# Designing a minibinder for SufU

The target is the bacterial zinc-dependent sulfurtransferase SufU.

Target sequence: MSADIYHRRILEEARTATGAGRLDAPDVVVEQDNPLCGDRIRLELALADGRVRELAQTTRGCLLARAAASLLARAAPGRPLSELAELQGRIAAWLAGEGPMPRDVPDLDIFEPARAVKSRHECVLLPFAAVREAARRAGGAGERR

Starting binder sequence: PGPSFRLDLREMRRYARNGEFEIAEEVAEVILENMVRDGYPPAEIERQRAAVEEYRRRRRAAQ

This is the structural model for those sequences.
């Protein structure tokens, strides 16, 4: 809590809020919340051939969760949902000092200061947990069509 | 508002207590924008707007 984690790049990303809003015809909608910090995200995906065509997000919570949701929204279009689903584990390992920073999420390094504040890791991870759940639901739903 | 919103406010106020008014103003502005977007009660929005104005004034006075 005493680490200085807010700086201009995090604030700018939270303010940018890439993907903020709703989709007209989403293929998958998930809501994910973290009862410890009170953050919540609604994630909507439109898919084509297992890839994210469009992503919308509505995030309520701390500035870290909002910035992370915006980063996910910038990184997701065009990518396989199955690959995006693995980001939660890779980012969690990086935050915990147990693995390298994922290089396939532009600007993820803005969260370097948050690594020292374990209580805030889940704020950063929330949007990625949501896309993992979206992949789980889409895998079941997509195969039934 | 949940615990994470209160944490953002706590950090904003910590910067202000430390005399770091440039960052306090920037954080306060982003919080205000989020409160408007999320439809907070007008009285809460006005209190946050006053905080932005106070930190801006303090920043300018410290320069």
């Amino acid at each position: 809590m005493s680490a200085d984690i807010y700086h201009r790049r995090i604030l700018e990303e939270a303010r940018t809020a890439t993907g903020a809003g709703r989709l007209d015809a989403p293929d998958v909608v998930v809501e994910q919340d973290n009862p410890l910090c009170g953050d919540r995200i609604r994630l909507e995906l439109a898919l084509a051939d297992g890839r994210v065509r469009e992503l919308a997000q509505t995030t309520r919570g701390c500035l870290l969760a909002r910035a992370a949701a915006s980063l996910l929204a910038r990184a997701a279009p065009g990518r396989p949902l199955s690959e995006l689903a693995e980001l939660q584990g890779r980012i969690a390992a990086w935050l915990a000092g147990e693995g390298p920073m994922p290089r396939d999420v532009p600007d993820l390094d803005i969260f370097e200061p948050a690594r020292a504040v374990k209580s805030r890791h889940e704020c950063v991870l929330l949007p990625f947990a949501a896309v993992r759940e979206a992949a789980r639901r889409a895998g079941g739903a997509g195969e039934r069509r | 508002p949940g615990p994470s919103f209160r944490l953002d406010l706590r950090e904003m106020r910590r910067y202000a207590r430390n005399g770091e008014f440039e960052i306090a103003e920037e954080v306060a502005e982003v919080i205000l924008e989020n409160m408007v977007r999320d439809g907070y009660p007008p009285a809460e929005i006005e209190r946050q707007r006053a905080a932005v104005e106070e930190y801006r004034r303090r920043r300018r006075a410290a320069q």

The structures and binding effects described here, however plausible, are computed rather than measured.

## Design 1: E26G

Binder Glu26, in helix 2, forms a salt bridge with target Arg8 and rests against Leu11. How does E26G compare with the parent, meaning the best design so far, here the starting binder?

Prediction: Computed binding is about the same, so the parent stays. Gly26 only grazes target Leu11 and Arg15. Other contacts rearrange, with binder Val27 moving from target Leu11 to Tyr6 and Leu63, which may offset the lost salt bridge.

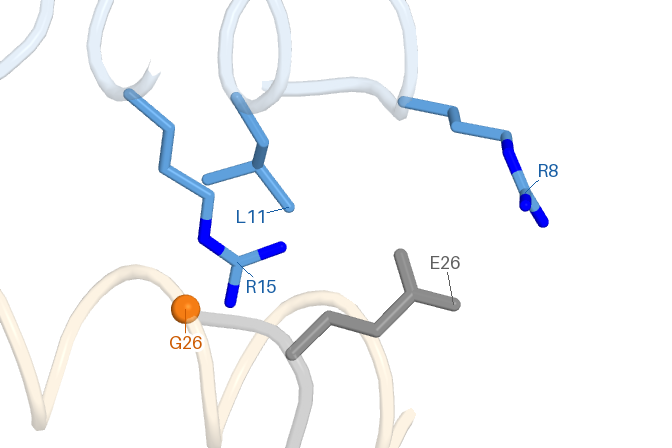
E26G near target Arg8, Leu11 and Arg15, with the old side chain gray, the new one orange and target residues blue. These views use one predicted model apiece and draw its polar contacts as dashes; some don't hold up in repeat predictions, and the text doesn't count them.

## Design 2: P3K and E20D

Binder Pro3, in the opening loop, lies against target Cys37, while Glu20, between helices, sits near the like-charged target Asp4. What do P3K and E20D do together?

Prediction: The pair ranks level with the parent and is not kept. Lys3 preserves the Cys37 contact and adds a backbone-to-backbone hydrogen bond with it, while Asp20 has no lasting target contact. Both changes look helpful, yet they bring no net gain.

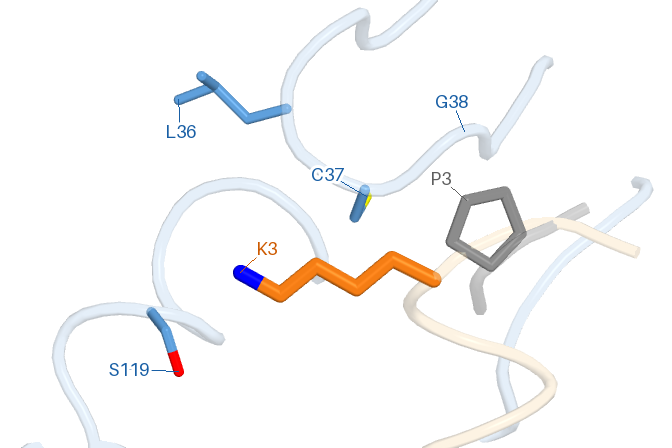
P3K with target Leu36, Cys37, Gly38 and Ser119.

## Design 3: D8N

Binder Asp8, in helix 1, hydrogen-bonds to target Tyr6 and the Leu63 backbone, and nestles against Cys62 and Leu63. What happens when D8N turns this acid into an amide?

Prediction: The replacement is predicted to diminish binding sharply and is dropped. No reliable binding arrangement emerges, so new contacts cannot be described. Asparagine is similar in size, which suggests that the site needs the charge or the hydrogen-bond-accepting oxygens of a carboxylate.

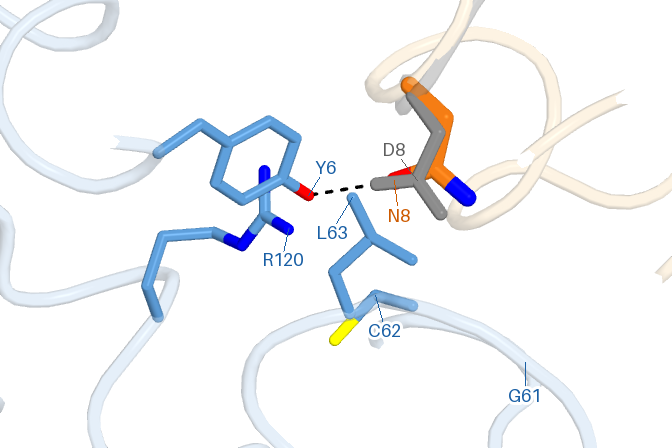
D8N with target Tyr6, Gly61, Cys62, Leu63 and Arg120.

## Design 4: Y15S

Binder Tyr15, in helix 1, leans on target Asp4 and hydrogen-bonds to the Tyr6 backbone. How does the much smaller side chain of Y15S fare?

Prediction: Computed binding hardly moves, and the parent is retained. Ser15 makes no persistent target contact, but binder Val27 now meets target Tyr6. Either that compensates or the tyrosine contributes little.

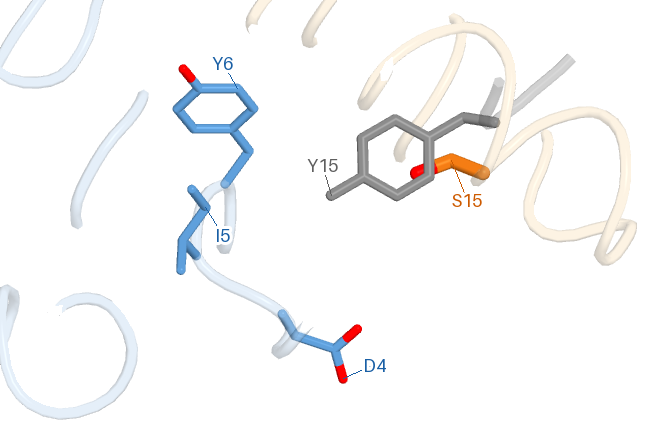
Y15S with target Asp4, Ile5 and Tyr6.

## Design 5: E26D

Binder Glu26 still pairs with target Arg8 and touches Leu11. What follows when E26D shortens the side chain but keeps its charge?

Prediction: This design ranks alongside the parent, which stays. Asp26 keeps the Arg8 salt bridge and gives up Leu11. As with glycine, the result suggests that a long side chain is unnecessary here.

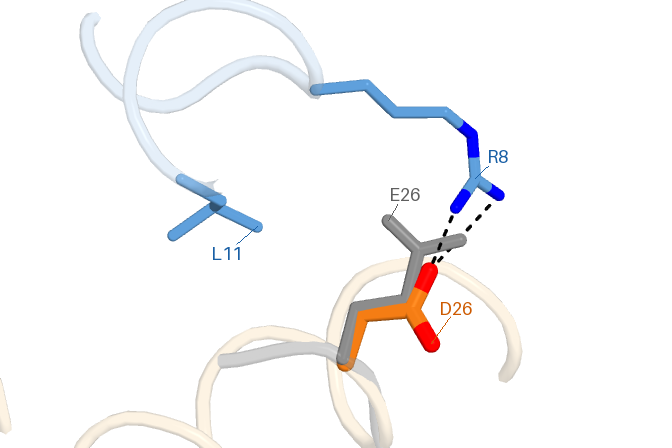
E26D with target Arg8 and Leu11.

## Design 6: L7Q

Binder Leu7, early in helix 1, only brushes target Arg120. What is the effect of the polar replacement L7Q?

Prediction: L7Q is predicted to boost binding, and this design becomes the parent. Gln7 lies against Arg120 and hydrogen-bonds to it. An amide can accept a hydrogen bond where leucine cannot, which probably makes it a better neighbor for arginine.

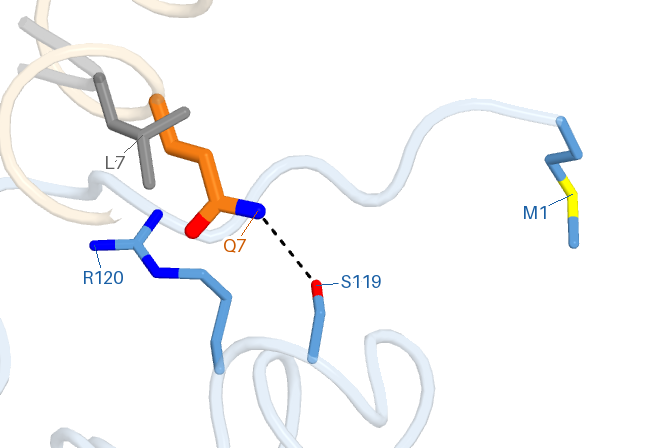
L7Q with target Met1, Ser119 and Arg120.

## Design 7: R14E

Binder Arg14, in helix 1, forms a salt bridge with target Asp4. How does the complex respond when R14E reverses the charge?

Prediction: Computed binding goes up, and R14E is carried forward. Glu14 has no stable target contact, but binder Glu11 gains a salt bridge with target Arg120. The benefit may be indirect: removing Arg14, a helical turn away, could free Glu11 to pair with the target.

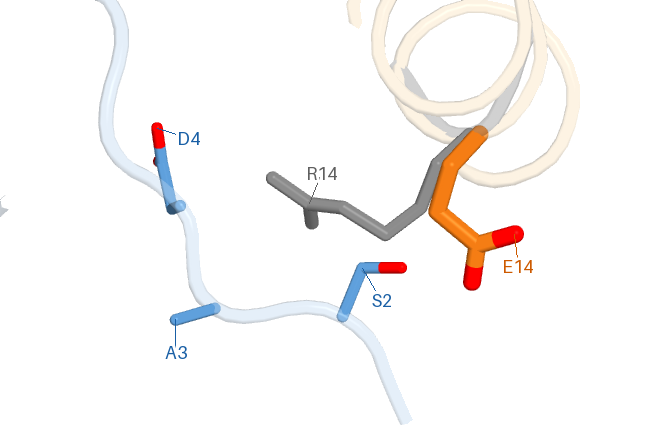
R14E with target Ser2, Ala3 and Asp4.

## Design 8: I23L and E26K

In helix 2, binder Ile23 lightly touches target Tyr6 and Leu11, and Glu26 pairs with target Arg8. What comes of combining I23L and E26K?

Prediction: The design ranks far worse and is discarded. Leu23 contacts target His7, while Lys26 puts a positive charge beside Arg8. Repulsion is a plausible cause, since merely losing the salt bridge was tolerated with glycine, but the leucine may also contribute.

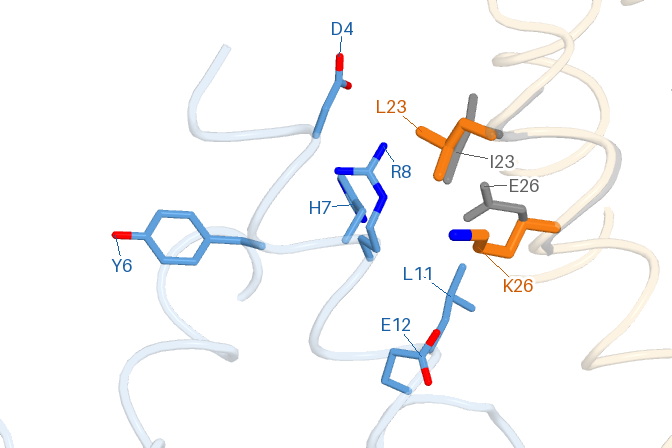
I23L and E26K with target Asp4, Tyr6, His7, Arg8, Leu11 and Glu12.

## Design 9: P3G

In the current parent, binder Pro3 rests on the target loop at Leu36 and Cys37. What does removing its ring with P3G do?

Prediction: Computed binding goes down, so proline stays. Gly3 makes only glancing contact with Cys37. Lysine was tolerated here alongside E20D, so the likely problem is lost packing or glycine's extra flexibility, rather than a strict need for proline.

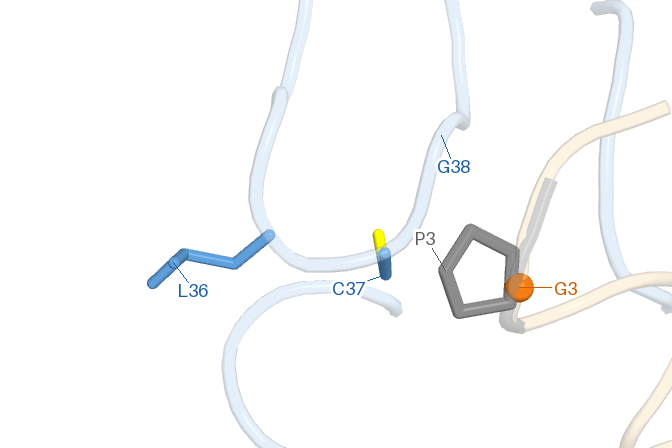
P3G with target Leu36, Cys37 and Gly38.

## Design 10: S4F

Binder Ser4, in the opening loop, hydrogen-bonds to the target Cys37 backbone and to Asp39, and fits against Cys37 and Cys62. How does the aromatic replacement S4F fare?

Prediction: S4F is predicted to destabilize the complex severely and is not kept. Phe4 lies instead against target Gly38, Arg60 and Gly61. Binder Phe5 gains contact with target Leu63 and Arg66, and binder Gln7 regains a hydrogen bond to target Arg120, but binder Glu11 loses its salt bridge there. The ring probably cannot fit the small polar site that serine occupies.

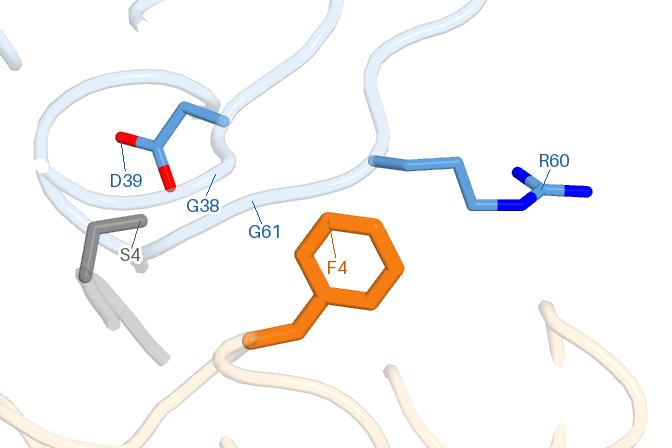
S4F with target Gly38, Asp39, Arg60 and Gly61, the old binder superimposed on the new pose.

## Design 11: E29D

Binder Glu29, in helix 2, makes a salt bridge with target Arg15. What happens when E29D shortens this acid?

Prediction: Computed binding falls steeply, and the parent stands. Asp29 scarcely reaches Arg15, and the salt bridge is gone. The shorter side chain probably cannot span the gap, whereas at position 26 aspartate could still reach its partner.

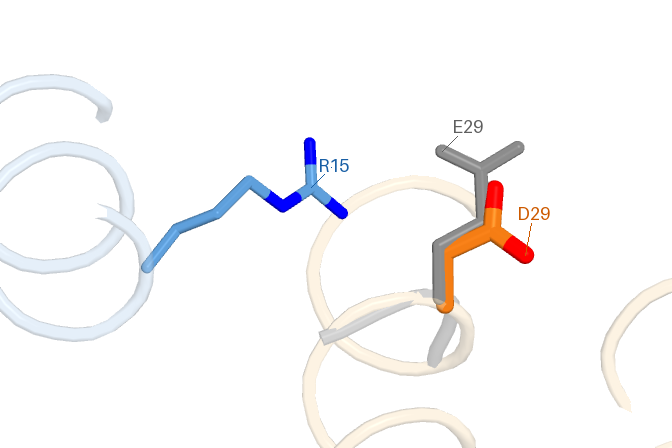
E29D with target Arg15.

## Design 12: E26A and N34L

Binder Glu26 pairs with target Arg8, and Asn34, further along helix 2, lies against target Arg66. What do E26A and N34L do together?

Prediction: The pair is predicted to stabilize the complex, and both replacements enter the parent. Ala26 just skims target Leu11, while Leu34 keeps the Arg66 contact. The binder also shifts: its Pro3 leaves target Cys37 for Arg40 and Arg60, its Phe5 meets target Leu63, and its Ser4 loses its hydrogen bonding to Cys37.

Leucine may suit the hydrocarbon portion of arginine, and both new residues favor helices, but neither can be credited separately.

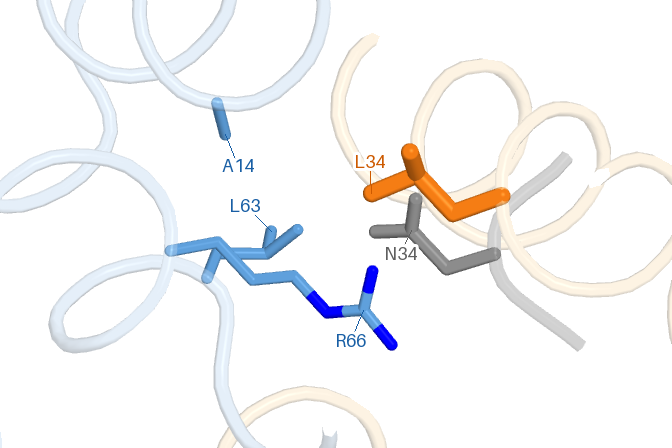
N34L with target Ala14, Leu63 and Arg66.

## Design 13: E11T

In the shifted parent, binder Glu11 in helix 1 rests against target Tyr6. What changes with the shorter, uncharged side chain of E11T?

Prediction: The ranking is essentially unchanged, and E11T is set aside. Thr11 also sits against Tyr6, suggesting that this contact needs neither glutamate's length nor its charge.

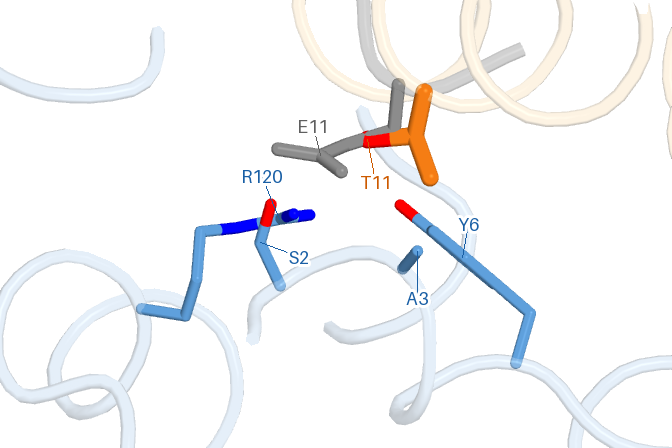
E11T with target Ser2, Ala3, Tyr6 and Arg120.

## Design 14: I23V

Binder Ile23, in helix 2, now packs against target Tyr6. What is the effect of trimming it by a carbon with I23V?

Prediction: Computed binding holds steady, and the parent is unchanged. Val23 is only just in contact with Tyr6, so close packing from this position appears to add little.

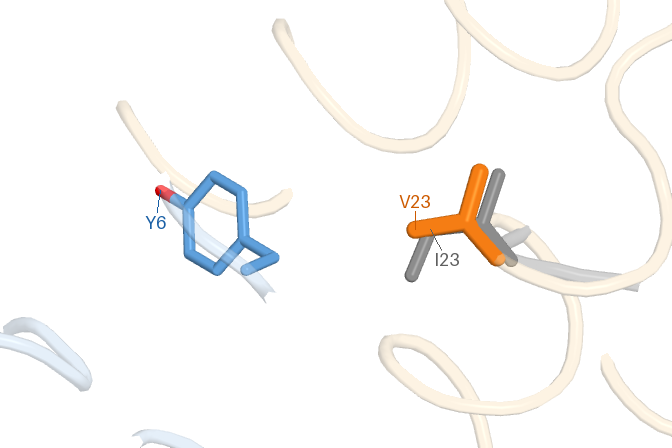
I23V with target Tyr6.

## Design 15: D8M

Binder Asp8 still hydrogen-bonds to target Tyr6 and the Leu63 backbone, lies against Tyr6, Cys62 and Leu63, and now forms a salt bridge with Arg120. How does the hydrophobic replacement D8M compare?

Prediction: D8M ranks far worse and is dropped. The modelling finds no dependable placement for the binder. Methionine can supply neither the salt bridge nor comparable hydrogen bonding, and together with D8N this points to a need for the carboxylate.

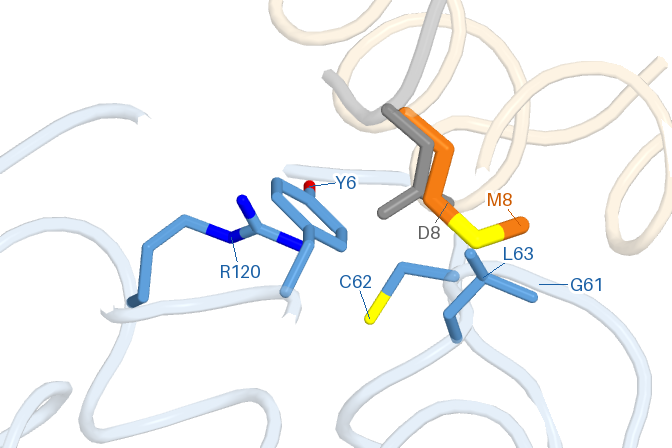
D8M with target Tyr6, Gly61, Cys62, Leu63 and Arg120, the variant superimposed on the earlier design's pose.

## Design 16: E11P

Binder Glu11 remains against target Tyr6. What happens when E11P places a proline at this point in helix 1?

Prediction: Computed binding goes up, making this design the new parent. Pro11 keeps the Tyr6 contact, and binder Gln7 trades its earlier hydrogen bond to target Arg120 for backbone-mediated ones with Tyr6 and Arg120.

Proline often disrupts helices, but here, near the helix start, it may reshape the backbone favorably. Threonine brought no gain, so simply removing the charge is an unlikely explanation.

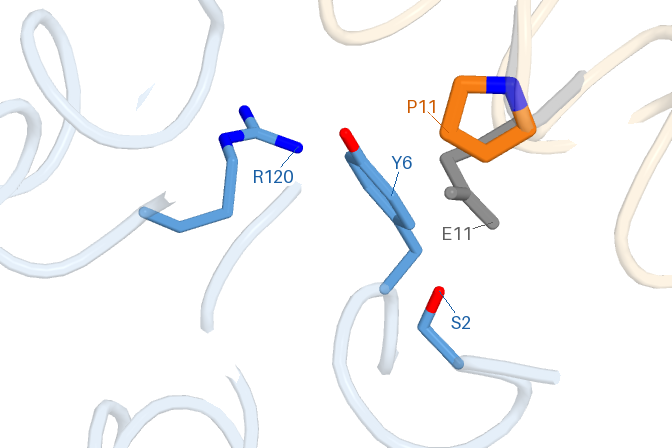
E11P with target Ser2, Tyr6 and Arg120.

## Design 17: N18F

Binder Asn18, at the end of helix 1, has no consistent target contact. What does the larger side chain of N18F do?

Prediction: The design ranks about even with the parent and is not adopted. Phe18 finds no lasting partner either, so this position probably lies outside the working interface.

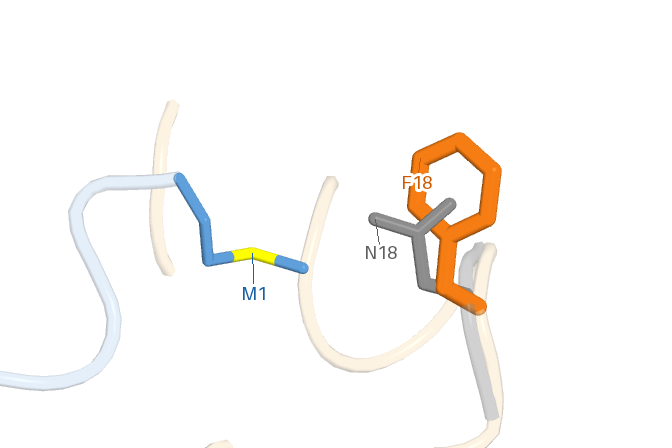
N18F with target Met1.

## The final design

Design 16 is the best overall, carrying L7Q, E11P, R14E, E26A and N34L. It ranks far better than the starting binder, and its interface is predicted with confidence.

Final binder sequence: PGPSFRQDLRPMREYARNGEFEIAEAVAEVILELMVRDGYPPAEIERQRAAVEEYRRRRRAAQ

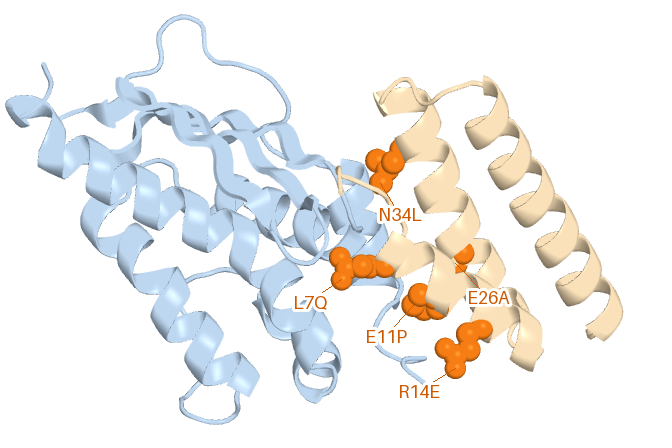
The whole final complex, with the target pale blue, the binder pale orange and the side chains that differ from the start as orange spheres.

## What SufU wants from a binder

The predictions favor an interface anchored by binder Asp8, whose carboxylate engages target Tyr6, Arg120 and the Leu63 backbone. Around it, they favor polar glutamine at binder position 7 beside target Arg120, proline at 11 against target Tyr6, and glutamate over arginine at 14.

Along helix 2 of the final model, binder Val27, Val30 and Ile31 provide hydrophobic cover for target Tyr6, Leu11 and Leu63, while binder Glu33 and Asp38 pair with target Arg15, Arg60 and Arg66. None of these binder residues was varied, so their importance is inferred from contacts. Ala26 and Leu34 are favored as a pair. Binder positions 15, 18 and 23 tolerate serine, phenylalanine and valine, respectively.

The predictions argue against neutralizing binder Asp8, shortening Glu29, putting glycine at 3 or a bulky ring at 4, and combining Leu23 with Lys26, which brings a positive charge close to target Arg8. Apart from Asp8, these warnings come only from designs made before the binder shifted, and are less certain in the final arrangement.